# Reading the interface between a minibinder and an HPt domain

The starting design is a 63-residue helical minibinder that rests its second and third helices against an HPt domain-containing protein from an Acidobacteriota bacterium.

Target sequence: MIRCGGWRGTRRAHRTTGTDVDPEFDELKREFLAEADEKVREIQAKLDGDRGPQSLERLVYLAHQLKGSGGSYGFQRISTDAEELEKAVELLHSGGPDERVEERIQQHAVNLRAEVDRRMRELATPAR

Starting binder: DIAEFIKRLLEEYEDSPDPPPAEEAFKKLKELLKENGKSAEERKEAYRAFFKMLSYELYKRSR

In silico complex, binder last:
């Protein structure tokens, strides 16, 4: 039985980890992802709360932090999801209540949560 | 000196369609610090400073 998809995906992913693993960098990545996890938890909690100006400003701050630091560690999806979240929250802050903007905010927060979780799983079990 | 390293890194990739590879940038920084006799502990502090400063530069250049 020949299944090209399974062989292709598995081999390519594992091949790069065998010779390019850097434990010092992986430790720094784990530190960042732990901080990112905490920030995303706060983002989710804030999104379940009020839309007062202090809450919106905190959301922008957290997304801003994730955008910059995610990019520096090479977590581009975290950075772009955080950027989109930041932009959507800024629109809500400046423009007031908007159901379409609220939907964008929720979607970007879901995407950001998912990407942080994915990266944490990748680094929780180092390849040998 | 880390600020200058970051400036040169970003200039090297300024014309590239892709952003600087974080893995490559980290490897270059690690080798530079080792060549200058930095211990593992000294390198940890330099790495953290590098990522903080790079985070700031990437933020500024994205907007």
């Amino acid at each position: 039985m020949i299944r090209c998809g399974g062989w292709r995906g598995t081999r390519r992913a594992h091949r790069t980890t065998g010779t390019d693993v850097d434990p010092e960098f992986d430790e720094l990545k784990r530190e960042f992802l732990a901080e990112a996890d905490e920030k995303v938890r706060e983002i989710q909690a804030k999104l379940d709360g009020d839309r007062g100006p202090q809450s919106l400003e905190r959301l922008v701050y957290l997304a801003h932090q994730l955008k910059g630091s995610g990019g520096s560690y090479g977590f581009q999806r975290i950075s772009t999801d955080a950027e989109e979240l930041e932009k959507a929250v800024e629109l809500l802050h400046s423009g007031g209540p908007d159901e379409r903007v609220e939907e964008r905010i929720q979607q970007h927060a879901v995407n950001l949560r998912a990407e942080v979780d994915r990266r944490m799983r990748e680094l929780a079990t180092p390849a040998r | 000196d880390i600020a200058e390293f970051i400036k040169r890194l970003l200039e090297e990739y300024e014309d590239s369609p892709d952003p600087p590879p974080a893995e490559e940038a980290f490897k270059k920084l690690k080798e530079l610090l080792k060549e200058n006799g930095k211990s593992a502990e000294e390198r940890k502090e330099a790495y953290r400073a590098f990522f903080k400063m790079l985070s700031y530069e990437l933020y500024k250049r994205s907007r």

All structures here are predicted, and every outcome comes from comparing computed interfaces rather than from measurement.

On binder helix 2, A22, E23 and F26 gather around target F25, while K30 forms salt bridges with target D22 and E24. On helix 3, R43 and Y47 engage target E24, R48 pairs with target E31, and F51 lies against target F25, S72 and Y73. Farther along, binder L54, S55, L58 and Y59 follow the target helix from S72 back to H64. This design is the first incumbent, the best so far, from which the next mutant is made and against which it is judged.

## A22L, K30M and R48V

Together, these replacements render the binder far less potent in predicted binding. In the incumbent, A22 sits against target F25 and Y73, and K30 and R48 pair with acidic target residues. The mutant cannot be placed reliably. Crowding at position 22 and the loss of complementary charges are both plausible causes, but they cannot be separated.

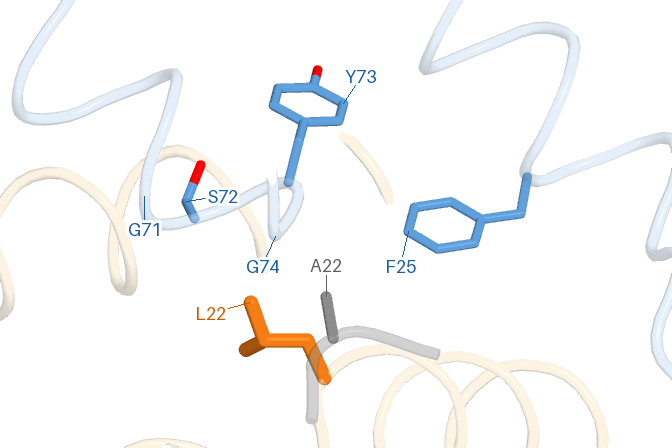
A22L, with the mutant laid onto the earlier pose, shows the old side chain in gray, the new in orange, and target residues including F25, S72 and Y73 in blue. Dashes in these pictures mark polar contacts in a single prediction; a bond that most other predictions lack is treated as absent in the text.

## K44M

The prediction for K44M is improved binding to the target. Binder K44 has no lasting partner, whereas methionine lies against target E24, E27 and L28. Its flexible, nonpolar chain probably suits the leucine and the carbon stems of the glutamates. Binder R48 also gains a salt bridge to target E27, though E23 loses its own to target K29. K44M is carried forward.

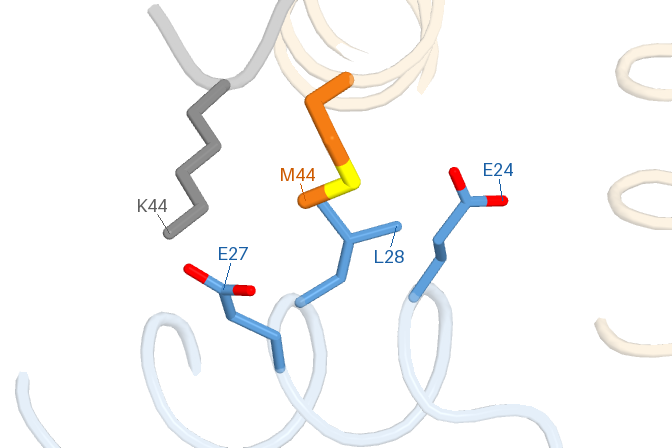
K44M is shown with target E24, E27 and L28.

## A25I, M44K and Y47R

Set against the incumbent, this mutant is predicted to bind tighter. Binder I25 makes no steady target contact, and restoring K44 gives up the methionine's packing. R47 lies along target E24 and L28 as the tyrosine does, but trades a hydrogen bond to E24 for a salt bridge.

The binder also shifts, and its A22 backbone now hydrogen-bonds to target S72. The new seating may explain the gain, although no single replacement can take the credit. The new incumbent carries A25I and Y47R, with lysine back at 44.

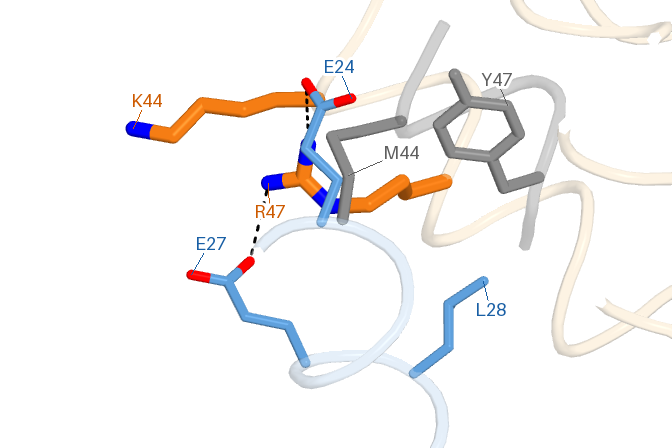
Y47R and M44K are shown with target E24, E27 and L28.

## P21F, F51M and S55Y

If these replacements were made, binding would be expected to suffer badly. Binder F51 now nestles among target L28, E31, F32, E35 and Y73, while P21 and S55 only graze target S72 and S69, respectively. No trustworthy pose emerges for the mutant. Methionine may fill the ring's space poorly, or the new aromatic side chains may be too bulky for their sites.

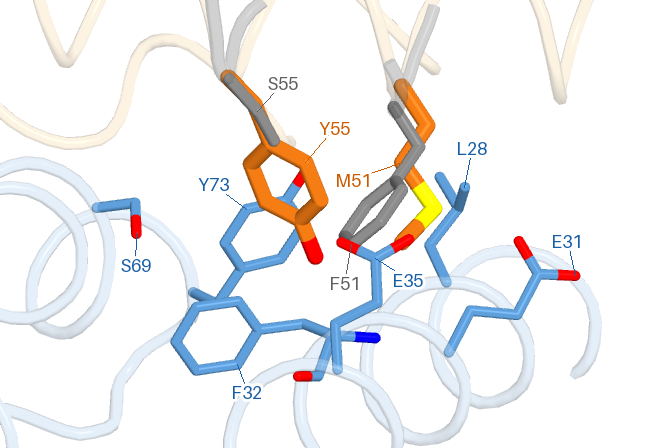
F51M and S55Y are shown with target L28, E31, F32, E35, S69 and Y73.

## Y59F

Y59F is predicted to be strongly affinity-lowering. Binder Y59 rests against target Y61, H64 and Q65, with a backbone hydrogen bond to H64. Phenylalanine instead meets target G68 and S69 in a shifted pose, and binder A22 loses its hydrogen bonds to target S72. Only a hydroxyl is removed, which suggests that the ring's polar tip helps position the whole binder.

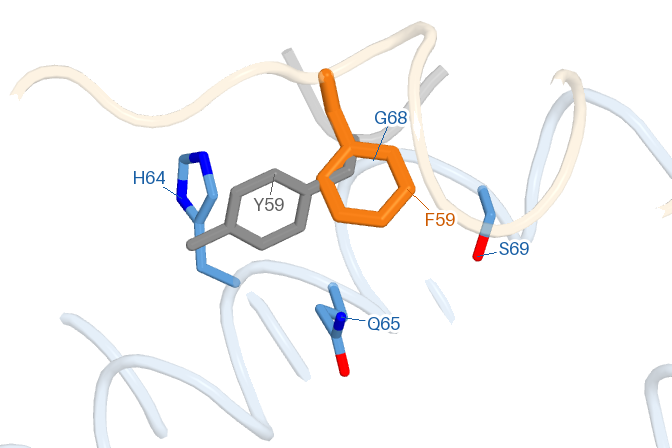
Y59F is shown with target H64, Q65, G68 and S69, the old binder laid onto the new pose.

## A22V

A22V renders the binder less potent in the prediction. Alanine fits against target F25, S72 and Y73 while its backbone hydrogen-bonds to S72. Valine still touches F25 and S72 but loses Y73 and the hydrogen bonds. Its branched side chain probably holds the backbone too far away.

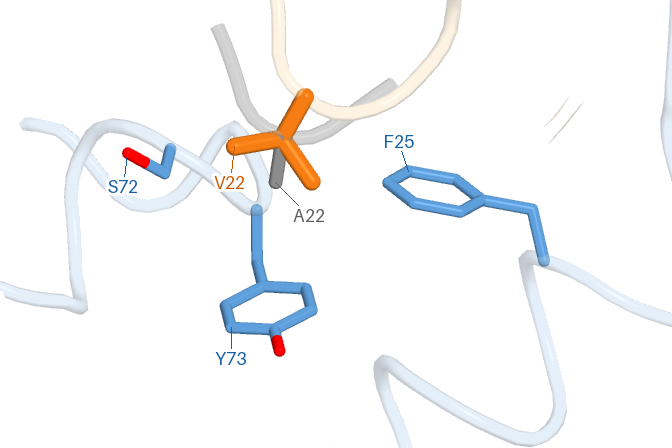
A22V is shown with target F25, S72 and Y73.

## Y59L

The computed result for Y59L is severely impaired binding. Leucine keeps the tyrosine's contact with target H64 and Q65, but loses Y61 and the hydrogen bond. The pose moves, and binder R47 no longer forms its salt bridge with target E24. Taken with Y59F, this suggests that hydrophobic bulk alone cannot stand in for tyrosine.

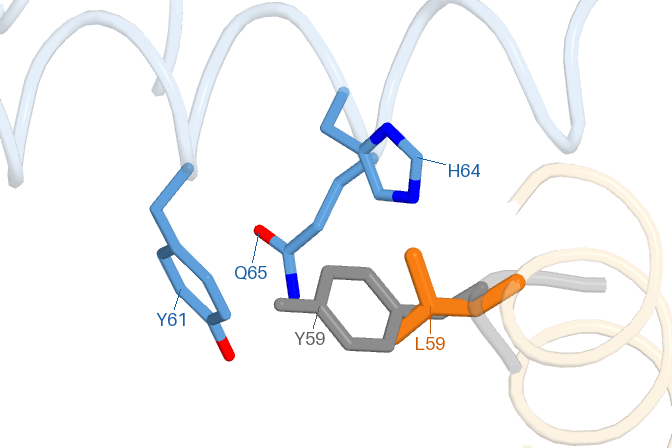
Y59L is shown with target Y61, H64 and Q65.

## E23M

Compared with the incumbent, E23M is modelled as binding far more weakly. Both side chains touch target F25, and methionine also reaches target D20. Elsewhere, however, binder A22 loses a hydrogen bond to target S72, S62 loses one to target H64, and F51 parts from target L28. These losses may outweigh the local gain, though why they occur is unclear.

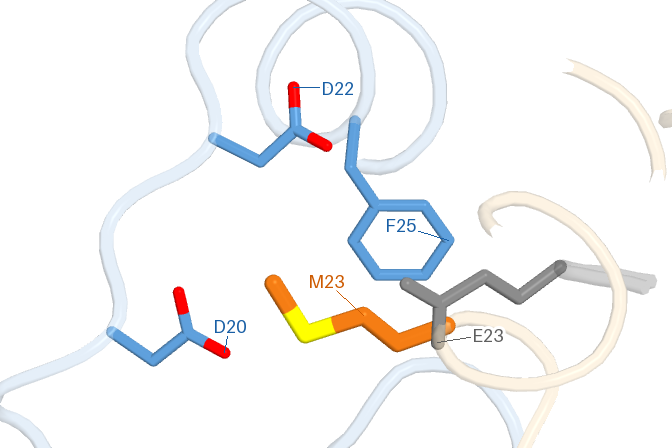
E23M is shown with target D20, D22 and F25.

## F26L, R47Q and L58A

Were these replacements made, the prediction is that binding would be heavily compromised. In the incumbent, F26 covers target E24, F25 and L28, R47 pairs with target E24, and L58 leans on target S69 and S72. The mutant finds no dependable placement. It gives up a ring, a charge and aliphatic bulk at once, and any of them could matter.

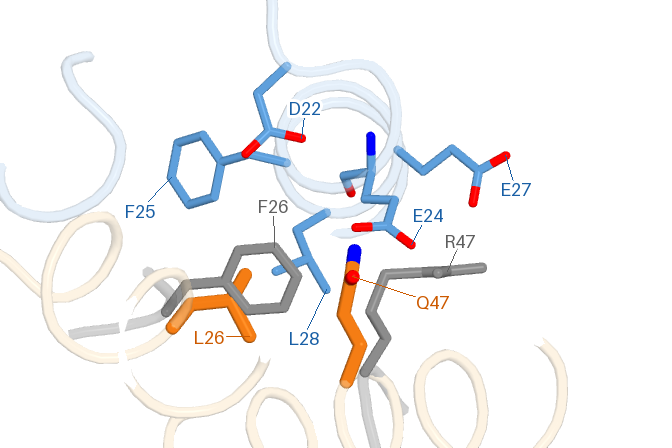
R47Q and F26L are shown near target E24, F25 and L28, the mutant laid onto the earlier pose.

## F26I

F26I is computed to be sharply affinity-lowering. This mutant isolates the binder ring that spans target E24, F25 and L28, and without it the pose becomes uncertain. Isoleucine is also hydrophobic, so the likely requirement is phenylalanine's reach and flat face.

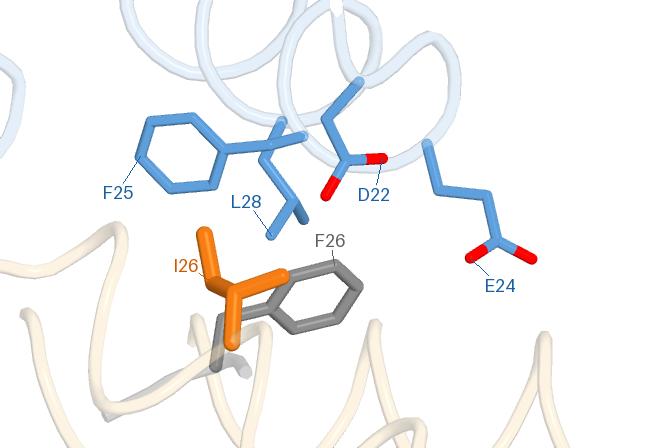
F26I is shown with target D22, E24, F25 and L28, the mutant laid onto the earlier pose.

## S55A

S55A is predicted to render the binder more potent. Serine's initial hydrogen bonds to target G68 and S72 are already absent in the incumbent, and both serine and alanine merely brush target S69. Binder R47 even loses its hold on target E24, so the contacts do not explain the gain. Alanine may help by favoring a helix and removing an unpartnered hydroxyl. S55A joins A25I and Y47R in the incumbent.

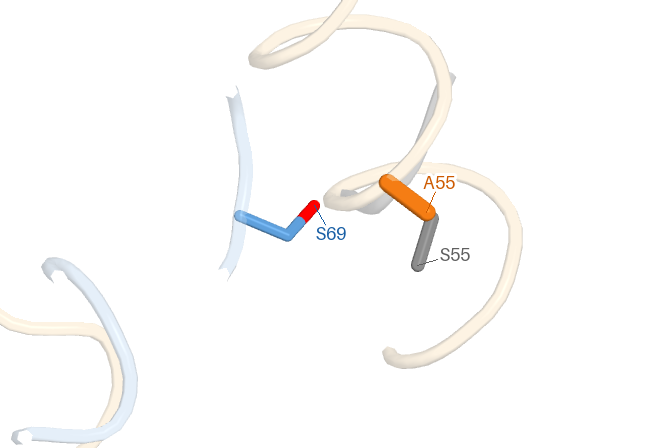
S55A is shown with target S69.

## E23R, K27R and R47H

The modelled result for this trio is greatly impaired binding. Beforehand, binder E23 touches target F25, K27 skims target D22, and R47 lies on target L28. Afterward, the binder's position is unresolved. Added arginines might seem suited to an acidic surface, but their effect cannot be separated from that of the shorter histidine at 47.

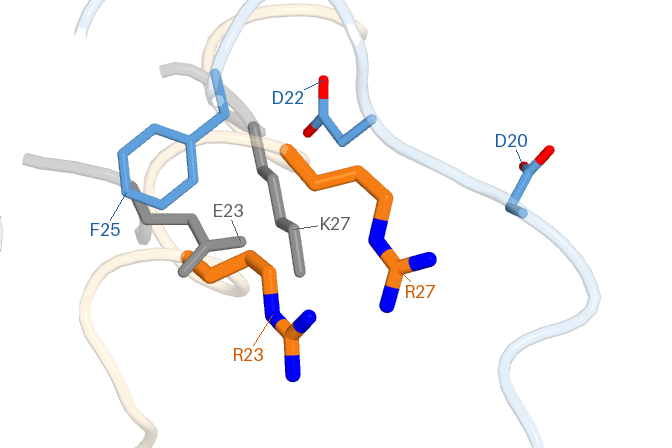
E23R and K27R are shown with target D20, D22 and F25.

## K44M alongside I25, R47 and A55

Against the present incumbent, K44M is predicted to bind far more weakly. Binder K44 has no steady target contact to lose, yet the mutant cannot be seated with confidence. The same replacement helps in the starting design, which has A25, Y47, S55 and a different pose. Its value therefore appears to depend on its surroundings.

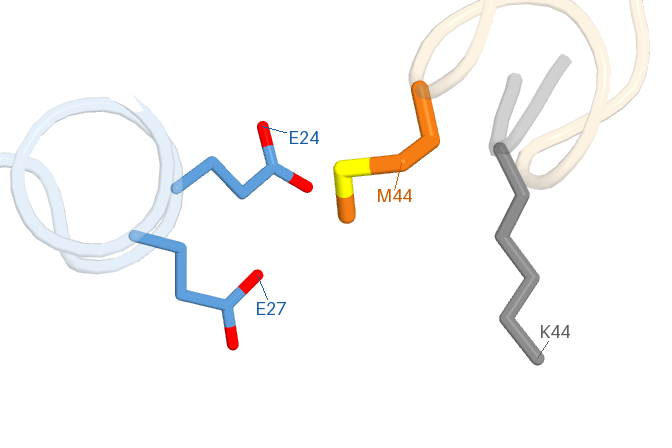
K44M is shown with target E24 and E27.

## K44M, R47S and A49S

If this set were introduced, binding would be expected to weaken greatly. Unlike lysine, binder M44 reaches target E24, E27 and L28, but S47 retains little of arginine's contact with L28. Binder position 49 stays out of contact. The pose shifts, restoring some starting salt bridges while breaking the hydrogen bonds between binder A22 and target S72. That seems a poor exchange.

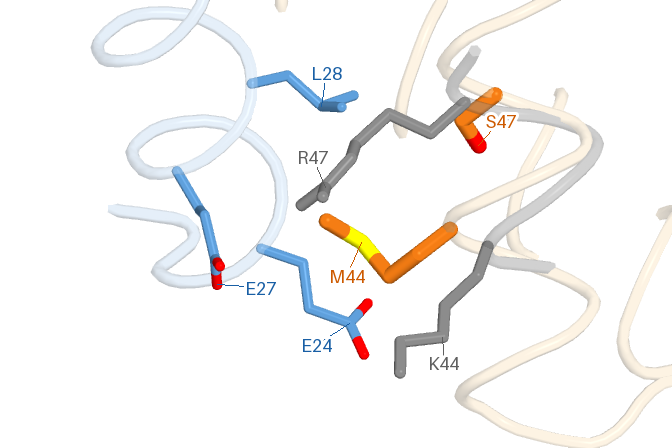
K44M and R47S are shown with target E24, E27 and L28, the old binder laid onto the new pose.

## P17M, K44M and R47S

This combination is predicted to be strongly affinity-lowering. Binder loop position 17 has no stable contact before or after. Again M44 settles on target E24, E27 and L28, S47 hardly reaches L28, and the shifted binder loses its A22 hydrogen bonds. The repetition points toward the shared K44M and R47S pair without distinguishing between them.

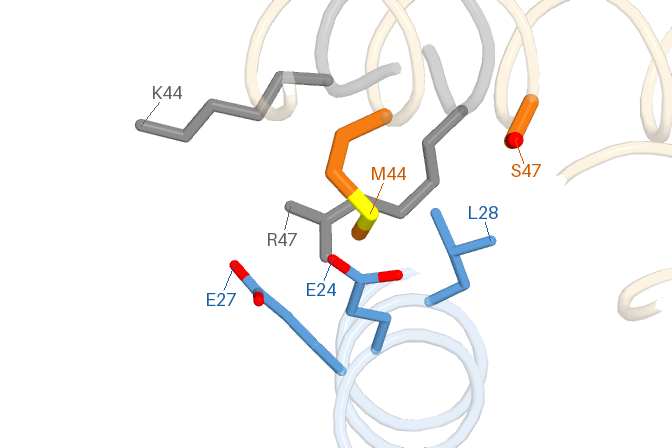
K44M and R47S are shown beside target E24, E27 and L28.

## E31A

E31A leaves the binder's predicted potency about the same. Neither glutamate nor alanine at binder position 31 makes steady contact with the target, which probably explains the tolerance. The incumbent keeps its glutamate.

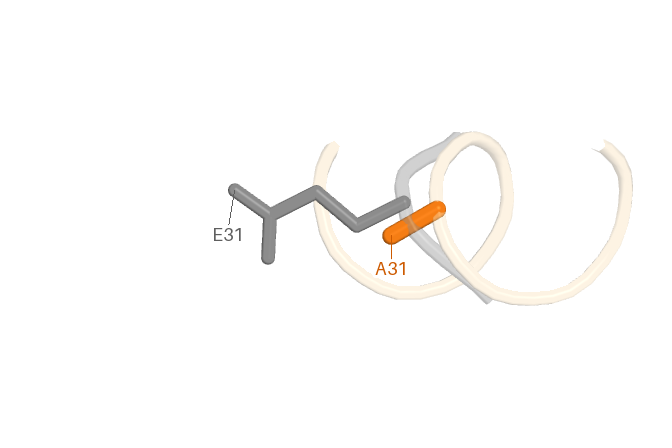
Binder E31A is shown, with no target residue near enough to draw.

## P17M, K38M and L58A

The prediction for these replacements is much poorer binding. Binder loop positions 17 and 38 have no lasting target contacts in either design. L58 rests on target S69 and S72, whereas alanine meets G68 and S69 as the pose moves and binder A22 loses its hydrogen bonds. Shortening the leucine is a plausible cause, but the loop replacements may contribute.

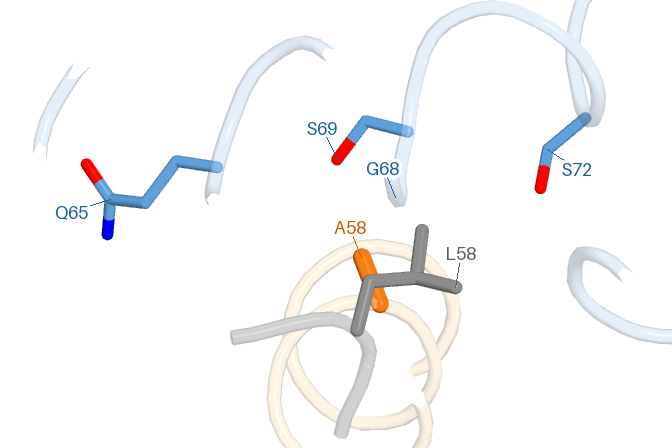
L58A is shown with target Q65, G68, S69 and S72.

## The final design

The best design carries A25I, Y47R and S55A. It is predicted to bind far better than the start, with a confidently modelled interface.

Final binder: DIAEFIKRLLEEYEDSPDPPPAEEIFKKLKELLKENGKSAEERKEARRAFFKMLAYELYKRSR

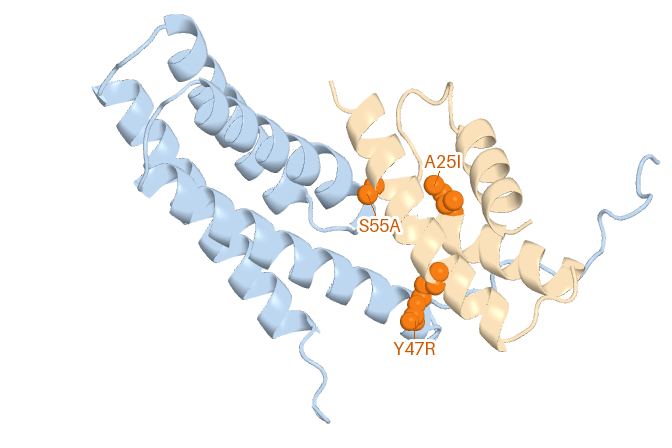
The final complex shows the target in pale blue and the binder in pale orange, with side chains that differ from the start as orange spheres.

## What this target wants from a binder

The predictions favor aromatic anchors: binder F26 over target E24, F25 and L28, and tyrosine specifically at 59, against target Y61, H64 and Q65. Binder F51, near target L28, F32 and Y73, and L58, on target S69 and S72, also look worth keeping, although they are changed only in combinations.

Small side chains are favored at close approaches. Alanine at binder 22 appears to let the backbone reach target S72, and alanine at 55 outperforms serine. Around this core, the favored binder keeps E23 against target F25, and R47 and F50 against target L28. Its positive charges meet acidic partners, K30 with target D22 and E24, and R63 with target E86.

The predictions discourage enlarging binder A22, trading F26 or Y59 for aliphatic residues, removing the Y59 hydroxyl, and putting methionine at 23. Methionine at 44 is favored only in the starting background, so a new local contact should always be weighed against how the whole binder sits.